Interviewer: The target is an acyl-CoA thioester hydrolase from Bacteria, and the binder is a 63-residue minibinder.
Target sequence: MSVHRVRGVVAFHETDASGLYHYTNALKWAENAEHVLYRSVGLPVAGFPRRTVRASFERPLADGAEYVVELRVEALGNTSITYGWRILEAEHVAVSGAHTVVHLDDSGKPCRVPDVLRAVLRDLMDDPA
Starting binder sequence: MKKTLTFDLTLKDGRKATVEIIKDGKRYTIDVKDSDGTSFSLKGDFDKLEAIKEALKLFELLN

The two are predicted to dock like this:
């Protein structure tokens, strides 16, 4: 089982007046980690809109904090993908969450997740037993 | 004891969205859904003002 990891550093403009990050930025970091996968197989990122997003915020992140997004695939359907993810600072989980995307064709209709992407996604799934 | 603040908003393109801010014990859940079925659900140790601010930011993401 593999986990897709993307590292980042909290930027000042991502924090509020207290110097702690805005919670919705975590959703953007998880989305960016997902987009790395699409770019790795030459797919445009625009064809995978969010249908559901869930997140639980356990610990704040400050300006300049180094984080890791760990992304895995919880479910792979014909036209949909559910990602599970965590954002860690120094091995501590700051945010945990999941989101489901639907793959759309150029006319906006749900269509099959391309096979080249499925191969990458299978490496990120728990044992499919 | 749960306490809920709910309000309905209209997006720039005319879609409807519902925002719910739910206090359950010491944690808040923020649910935002639009009429197309897109939904966001955030949970955390927000205070009330933070929960309202985050709900509005999620609403902006739908626009």
């Amino acid at each position: 089982m593999s986990v897709h990891r993307v590292r980042g550093v909290v930027a000042f403009h991502e924090t509020d007046a207290s110097g702690l990050y805005h919670y919705t930025n975590a959703l953007k970091w998880a989305e960016n980690a997902e987009h790395v996968l699409y770019r790795s197989v030459g797919l445009p990122v625009a064809g995978f809109p969010r249908r559901t997003v869930r997140a639980s915020f356990e610990r704040p992140l400050a300006d300049g904090a180094e984080y890791v997004v760990e992304l895995r695939v919880e479910a792979l359907g014909n036209t949909s993908i559910t990602y599970g993810w965590r954002i860690l600072e120094a091995e501590h989980v700051a945010v945990s969450g999941a989101h489901t995307v639907v793959h759309l064709d150029d006319s906006g209709k749900p269509c099959r997740v391309p096979d080249v992407l499925r191969a990458v996604l299978r490496d990120l799934m728990d044992d499919p037993a | 004891m749960k306490k809920t603040l709910t309000f309905d908003l209209t997006l720039k393109d005319g879609r409807k969205a519902t925002v719910e801010i739910i206090k359950d014990g010491k944690r808040y859940t923020i649910d935002v859904k639009d009429s197309d079925g897109t939904s966001f659900s955030l949970k955390g140790d927000f205070d009330k003002l933070e929960a309202i601010k985050e709900a509005l930011k999620l609403f902006e993401l739908l626009n």
Every structure and every effect discussed here is computed; no binding has been measured in a laboratory.

Interviewer: First edit, on the binder's loop just before its helix: what's the verdict on F46Y?

Designer: Unfavourable, with weaker predicted binding. The starting sequence stays as the working design. F46 lays its ring against the target's Y23 and F57, both aromatic. Tyrosine keeps the ring but adds a hydroxyl, and the model no longer settles on one way of docking this mutant, so there are no new contacts to read. A plausible reason is that the added polar group sits poorly in a greasy, aromatic spot.

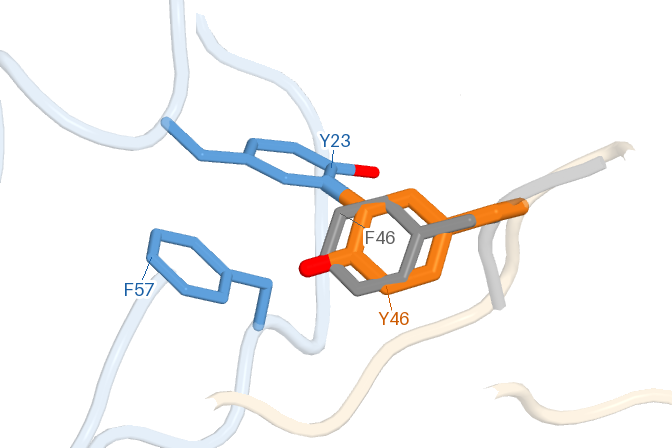
Close-up of F46Y, with the old side chain in gray, the new one in orange and the target's Y23 and F57 in blue. The close-ups each come from a single predicted structure, whose polar contacts are dashed; a bond that most other predictions lack is treated as absent in the text.

Interviewer: Now the far end of the binder's helix. If L61W were the only difference from the working design, would binding remain the same?

Designer: Yes, it is predicted to remain about the same, so the edit isn't carried forward. L61 sits at the rim and has only slight contact with the target's K28. The larger tryptophan reaches the target's L27 instead. That is a new greasy contact, yet it brings no predicted gain. The contacts don't say why; one more touch at the edge may simply count for little.

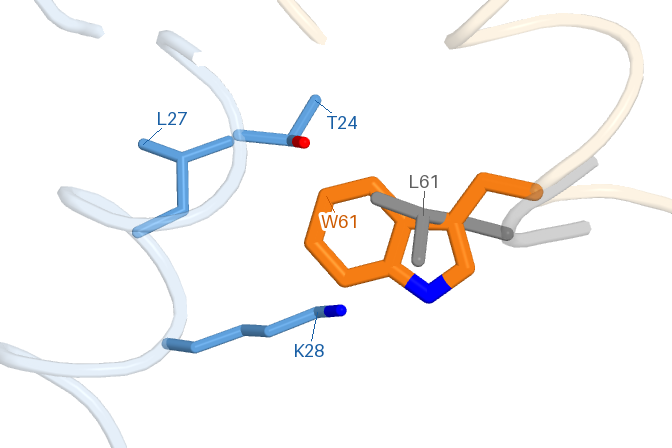
L61W near the target's T24, L27 and K28.

Interviewer: Does L42Y, on the binder's edge strand, reduce the binder's affinity for the target?

Designer: Yes, the prediction is that it reduces it, and the working design stands. L42 is buried against three of the target's greasy residues, L27, A55 and F57. With tyrosine there, the model again fails to commit to a docked arrangement. My inference is that a bulkier side chain with a polar tip doesn't suit a pocket that leucine already fills.

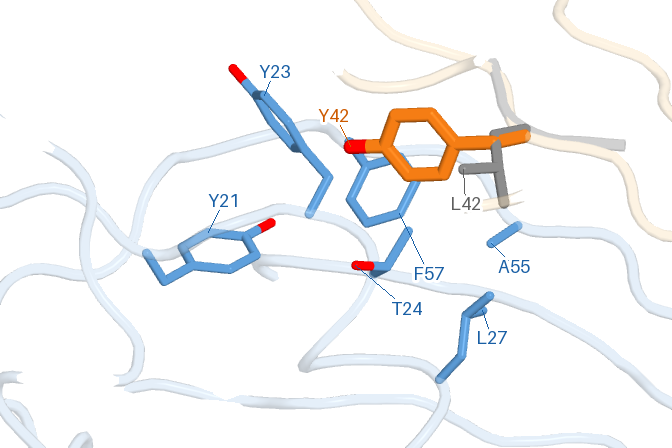
L42Y laid onto the earlier design's pose, with the target's Y21, Y23, T24, L27, A55 and F57.

Interviewer: Same position, different side chain: what's the verdict on L42I?

Designer: Neutral. Predicted binding is about unchanged, and L42 stays in the working design. Isoleucine is as greasy as leucine but differently branched. It keeps its contact with the target's F57 and loses those with L27 and A55. Elsewhere, the binder's T38 picks up a contact with the target's R51. The likely reading is that keeping the position greasy preserves most of its value, even when the fit is less complete.

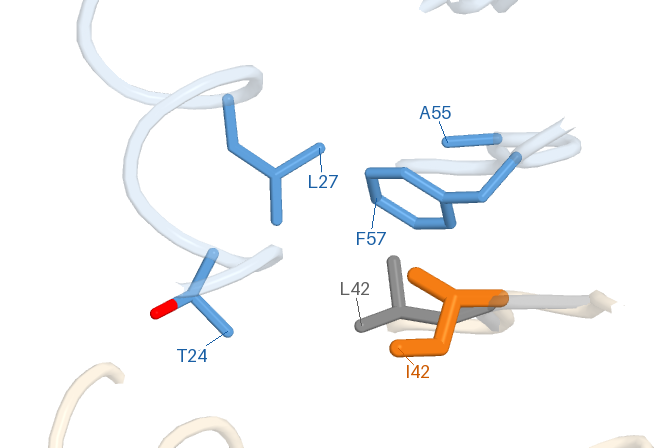
L42I beside the target's T24, L27, A55 and F57.

Interviewer: Back to the helix, on the side facing the target. If E54I were the only difference from the working design, would binding remain the same?

Designer: No, it is predicted to increase, and by a large margin. E54I joins the working design. Both side chains rest against the target's Y23, but glutamate brings a negative charge to an aromatic ring, while isoleucine offers a greasy surface. That better match is the probable source of the gain. In addition, the binder's E50, on the same helix, now hydrogen-bonds to Y23 and packs against it, so the tyrosine is held by two neighbours.

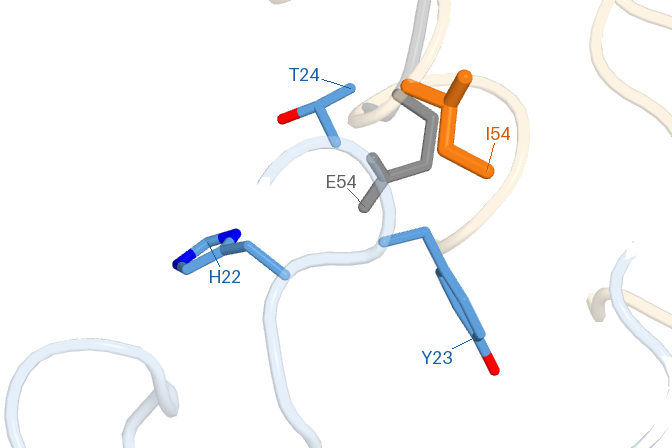
E54I with the target's H22, Y23 and T24.

Interviewer: Next, G37, where the binder's edge strand begins. Does G37Q reduce the binder's affinity for the target?

Designer: No, it is predicted to leave it much as it is, and the edit is set aside. Glycine here has only a faint contact with the target's R51, and glutamine does no better despite its longer, polar side chain. The binder's L42 loses its contact with the target's A55, but this doesn't shift the prediction noticeably. A side chain that finds no real partner would be expected to change little.

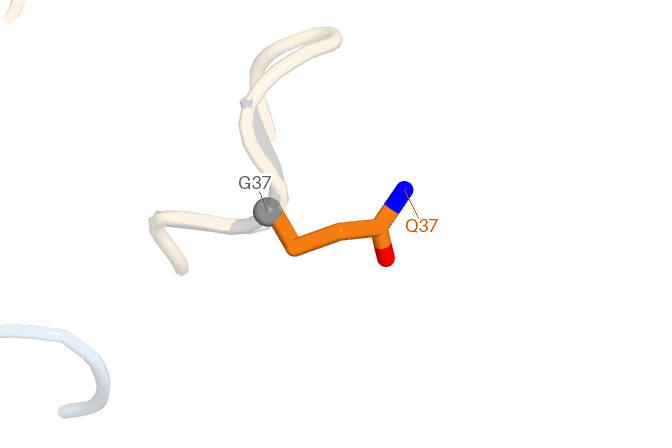
G37Q on the binder; no target residue is close enough to be drawn.

Interviewer: What's the verdict on K57D, one helical turn beyond I54?

Designer: Favourable: predicted binding improves, and D57 enters the working design. The old lysine lies against the target's T24, but its positive charge is close to another positive charge, the target's K28. Aspartate keeps the contact with T24 and adds a hydrogen bond to it. Swapping the charge also removes the like-charge clash. Either effect could account for the gain, and this edit can't separate them.

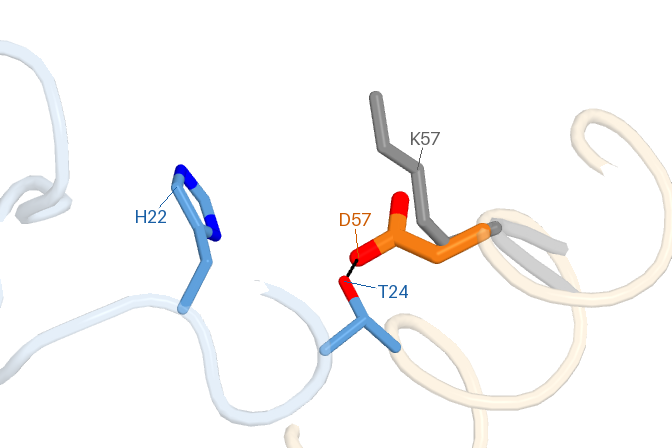
K57D with the target's H22 and T24.

Interviewer: Over to the edge strand, which pairs with a strand of the target. If S39I were the only difference from the working design, would binding remain the same?

Designer: No, it is predicted to decrease sharply, so S39 stays. The serine's backbone hydrogen-bonds with the backbones of the target's R51 and V53, extending the sheet across the interface. With isoleucine, only the V53 pairing remains. The damage also appears on the helix: E50 loses its contacts with the target's Y23, and D57 loses its hydrogen bond to T24. The bulky, greasy side chain probably disturbs the strand pairing, with the helix shifting as well.

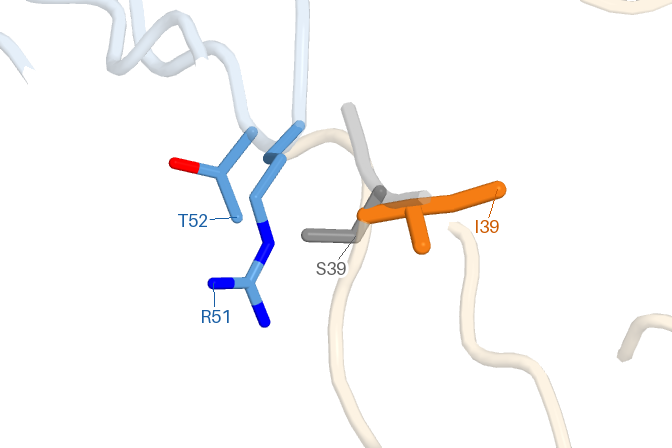
S39I beside the target's R51 and T52.

Interviewer: Does D57H reduce the binder's affinity for the target?

Designer: Yes, it is predicted to reduce it a great deal, and D57 is kept. Histidine still touches the target's T24 but no longer hydrogen-bonds to it. On the edge strand, the binder's F40 also loses its contact with the target's L27. The loss of aspartate's hydrogen bond and negative charge is the likeliest explanation. It agrees with the earlier gain from lysine to aspartate: touching T24 isn't enough here.

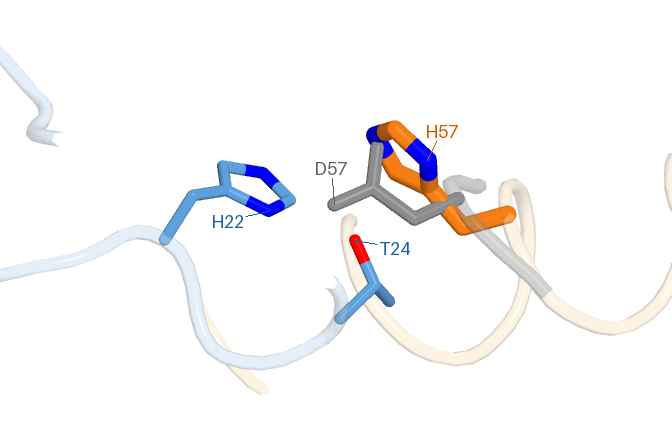
D57H with the target's H22 and T24.

Interviewer: Now a double mutant: L5Q, on the binder's first strand, with F40Y, on the edge strand. What's the verdict on L5Q/F40Y?

Designer: Favourable, with better predicted binding, and both edits enter the working design. Position 5 has no steady contact with the target before or after. Position 40 packs against the target's L27 and V53 as either phenylalanine or tyrosine. So the listed contacts don't explain the gain. Tyrosine's hydroxyl may suit a partly exposed edge, but that is a guess, and because the edits arrive together, neither can be given the credit.

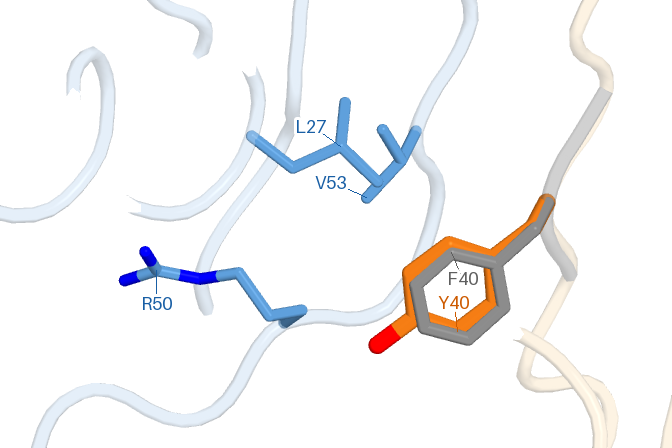
F40Y with the target's L27, R50 and V53.

Interviewer: If K43L, further along the same strand, were the only difference from the working design, would binding remain the same?

Designer: Yes, it is predicted to remain about the same, and K43 stays. The backbone at this position hydrogen-bonds with the target's A55 and F57, and the change to leucine keeps both bonds. What goes is the lysine side chain's packing against the target's S56. It seems that the backbone does the main work here, and the side chain matters less.

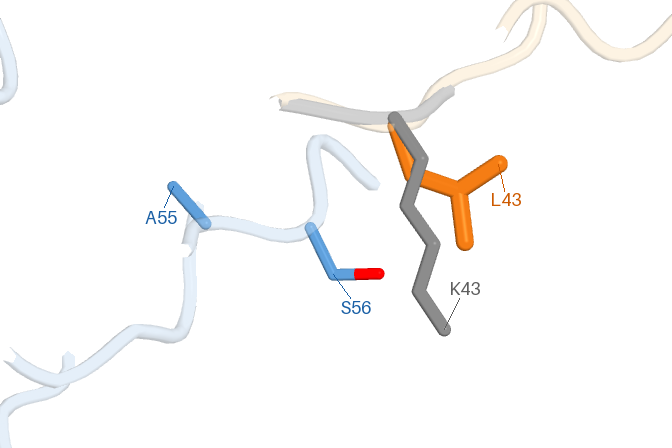
K43L beside the target's A55 and S56.

Interviewer: Another pair, on neighbouring strand positions. Does L42Y/K43N reduce the binder's affinity for the target?

Designer: Yes, the predicted loss is large, and neither edit is kept. The whole binder docks differently in this mutant. Y42 touches only the target's F57, where L42 also reached L27 and A55. N43 keeps the backbone pairing with F57 but loses the one with A55, while its side chain hydrogen-bonds to the target's E58. That new bond evidently doesn't make up for the rest. L42Y was already unfavourable alone in an earlier background, so it may well contribute, but the share due to K43N is unknown.

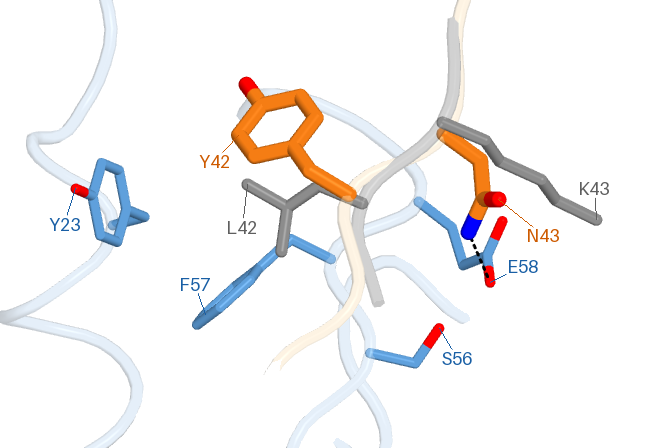
L42Y/K43N in its own pose, with the old binder laid onto it and the target's Y23, S56, F57 and E58.

Interviewer: Position 39 again, this time with a charged side chain: what's the verdict on S39K?

Designer: Neutral. Predicted binding is about unchanged, so the serine remains. Unlike isoleucine, lysine preserves both backbone pairings, with the target's R51 and V53, and its long side chain also rests on T52. The extra contact earns nothing visible. The comparison suggests that position 39 tolerates a larger side chain as long as the strand pairing survives.

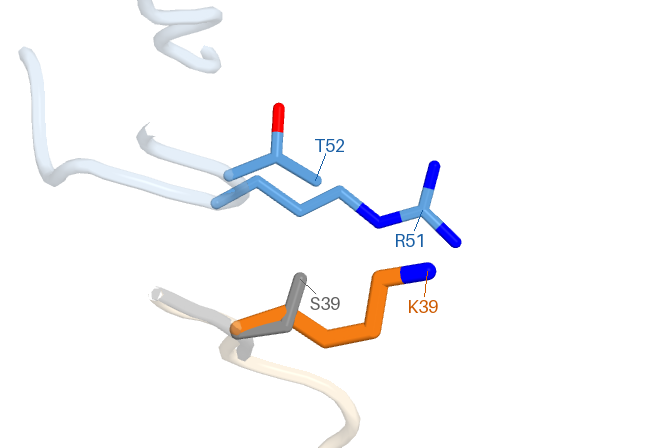
S39K with the target's R51 and T52.

Interviewer: If G44E, at the end of the edge strand, were the only difference from the working design, would binding remain the same?

Designer: No, it is predicted to decrease strongly, and G44 is retained. The glycine sits near the target's F57 with only a slight contact. Once glutamate replaces it, the model finds no docking it can trust, so individual contacts can't be compared. The likely trouble is a bulky, charged side chain placed where there was none, close to an aromatic residue.

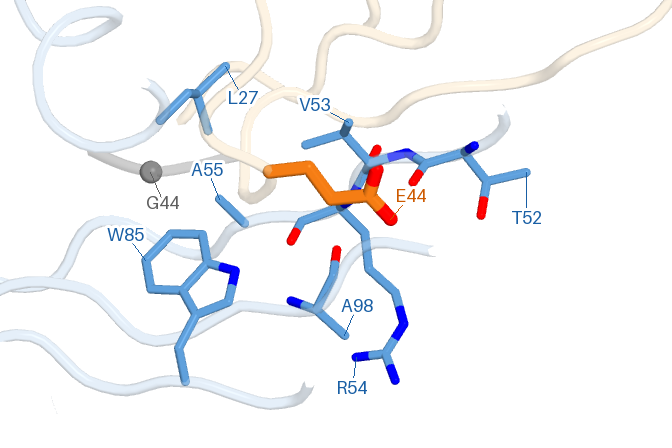
G44E laid onto the earlier design's pose, with the target's L27, T52, V53, R54, A55, W85 and A98.

Interviewer: F46Y returns, now on a working design that has changed since its first test. Does F46Y reduce the binder's affinity for the target?

Designer: Yes, it is predicted to reduce it, this time by a lot, and F46 stays. Here the docking is clear enough to read. Y46 still packs against the target's Y23 and F57, and other binder residues even gain contacts: R27 forms a salt bridge with the target's E58, and D57 hydrogen-bonds to H22. The contact list therefore doesn't explain the loss. The added hydroxyl in a greasy site remains the simplest suspicion.

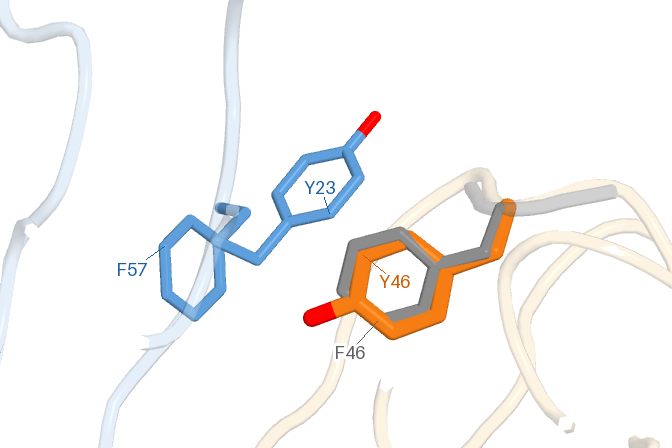
F46Y on the later working design, with the target's Y23 and F57.

Interviewer: What's the verdict on S39L/K53N, which pairs the edge strand with the helix?

Designer: Unfavourable, with much weaker predicted binding, so both original residues stay. L39 keeps its backbone pairing with the target's V53 but loses the one with R51, just as isoleucine did. On the helix, K53 packs against the target's H22, and the shorter asparagine has no steady contact. The lost strand pairing is a reasonable suspect given the S39I result, but K53N may add to the damage.

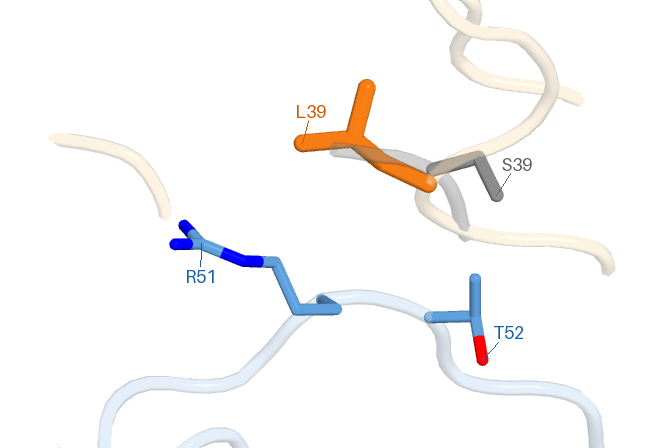
S39L with the target's R51 and T52.

Interviewer: One more pair, R27Q on the binder's third strand and L58Y on the helix. If R27Q/L58Y were the only differences from the working design, would binding remain the same?

Designer: No, it is predicted to decrease greatly, and the working design is unchanged. R27 hydrogen-bonds to the target's S56, while Q27 has no steady contact. L58 packs against the target's T24; Y58 moves to L27 instead, and the neighbouring D57 loses its hydrogen bond to T24. Losing those polar links probably hurts, but the two edits can't be told apart.

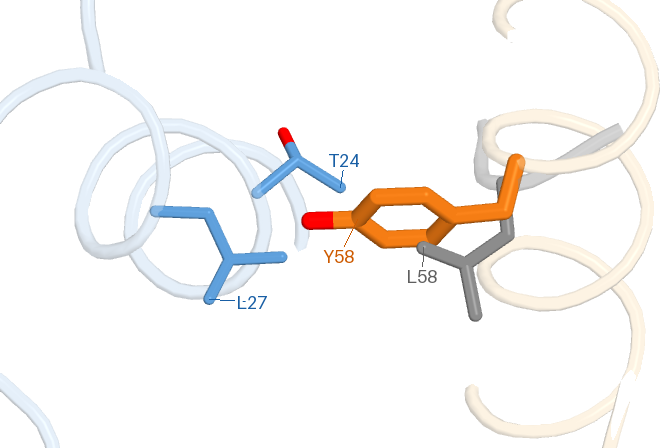
L58Y beside the target's T24 and L27.

Interviewer: So which design is the overall best?

Designer: The one carrying L5Q, F40Y, E54I and K57D, predicted to bind far better than the start.
Final binder sequence: MKKTQTFDLTLKDGRKATVEIIKDGKRYTIDVKDSDGTSYSLKGDFDKLEAIKIALDLFELLN

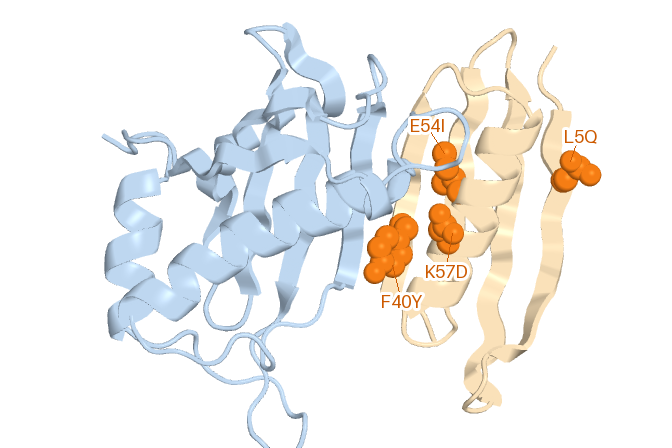
The whole final complex, with the target in pale blue, the binder in pale orange and the side chains that differ from the start as orange spheres.

Interviewer: What does this target want from a binder?

Designer: The predictions favor two surfaces working together. The first is an edge strand that pairs, backbone to backbone, with the target's R51, V53, A55 and F57. At position 39, serine or lysine keeps that pairing, while isoleucine breaks part of it at a large cost; leucine looks the same, though it was tested alongside K53N. Position 42 needs a greasy side chain of modest size: leucine or isoleucine serves, and tyrosine doesn't. Position 43 accepts lysine or leucine. Position 44 is best left as glycine, at least rather than glutamate.

The second surface is the helix and the loop before it, gathered around the target's Y23 and T24. Position 46 wants phenylalanine, since tyrosine fails in both backgrounds. Position 54 wants a greasy side chain against Y23 rather than a negative charge. Position 57 wants aspartate, which can hydrogen-bond to T24 near the positive K28; lysine and histidine both do worse.

Some advice stays tentative. Tyrosine at 40 came with L5Q, so its own value is unproven. Keeping R27, K53 and L58 is sensible, but each was changed only alongside another residue. Above all, avoid judging an edit by its number of contacts: several mutants gain a contact without any predicted benefit, and the second F46Y keeps its own and still does far worse.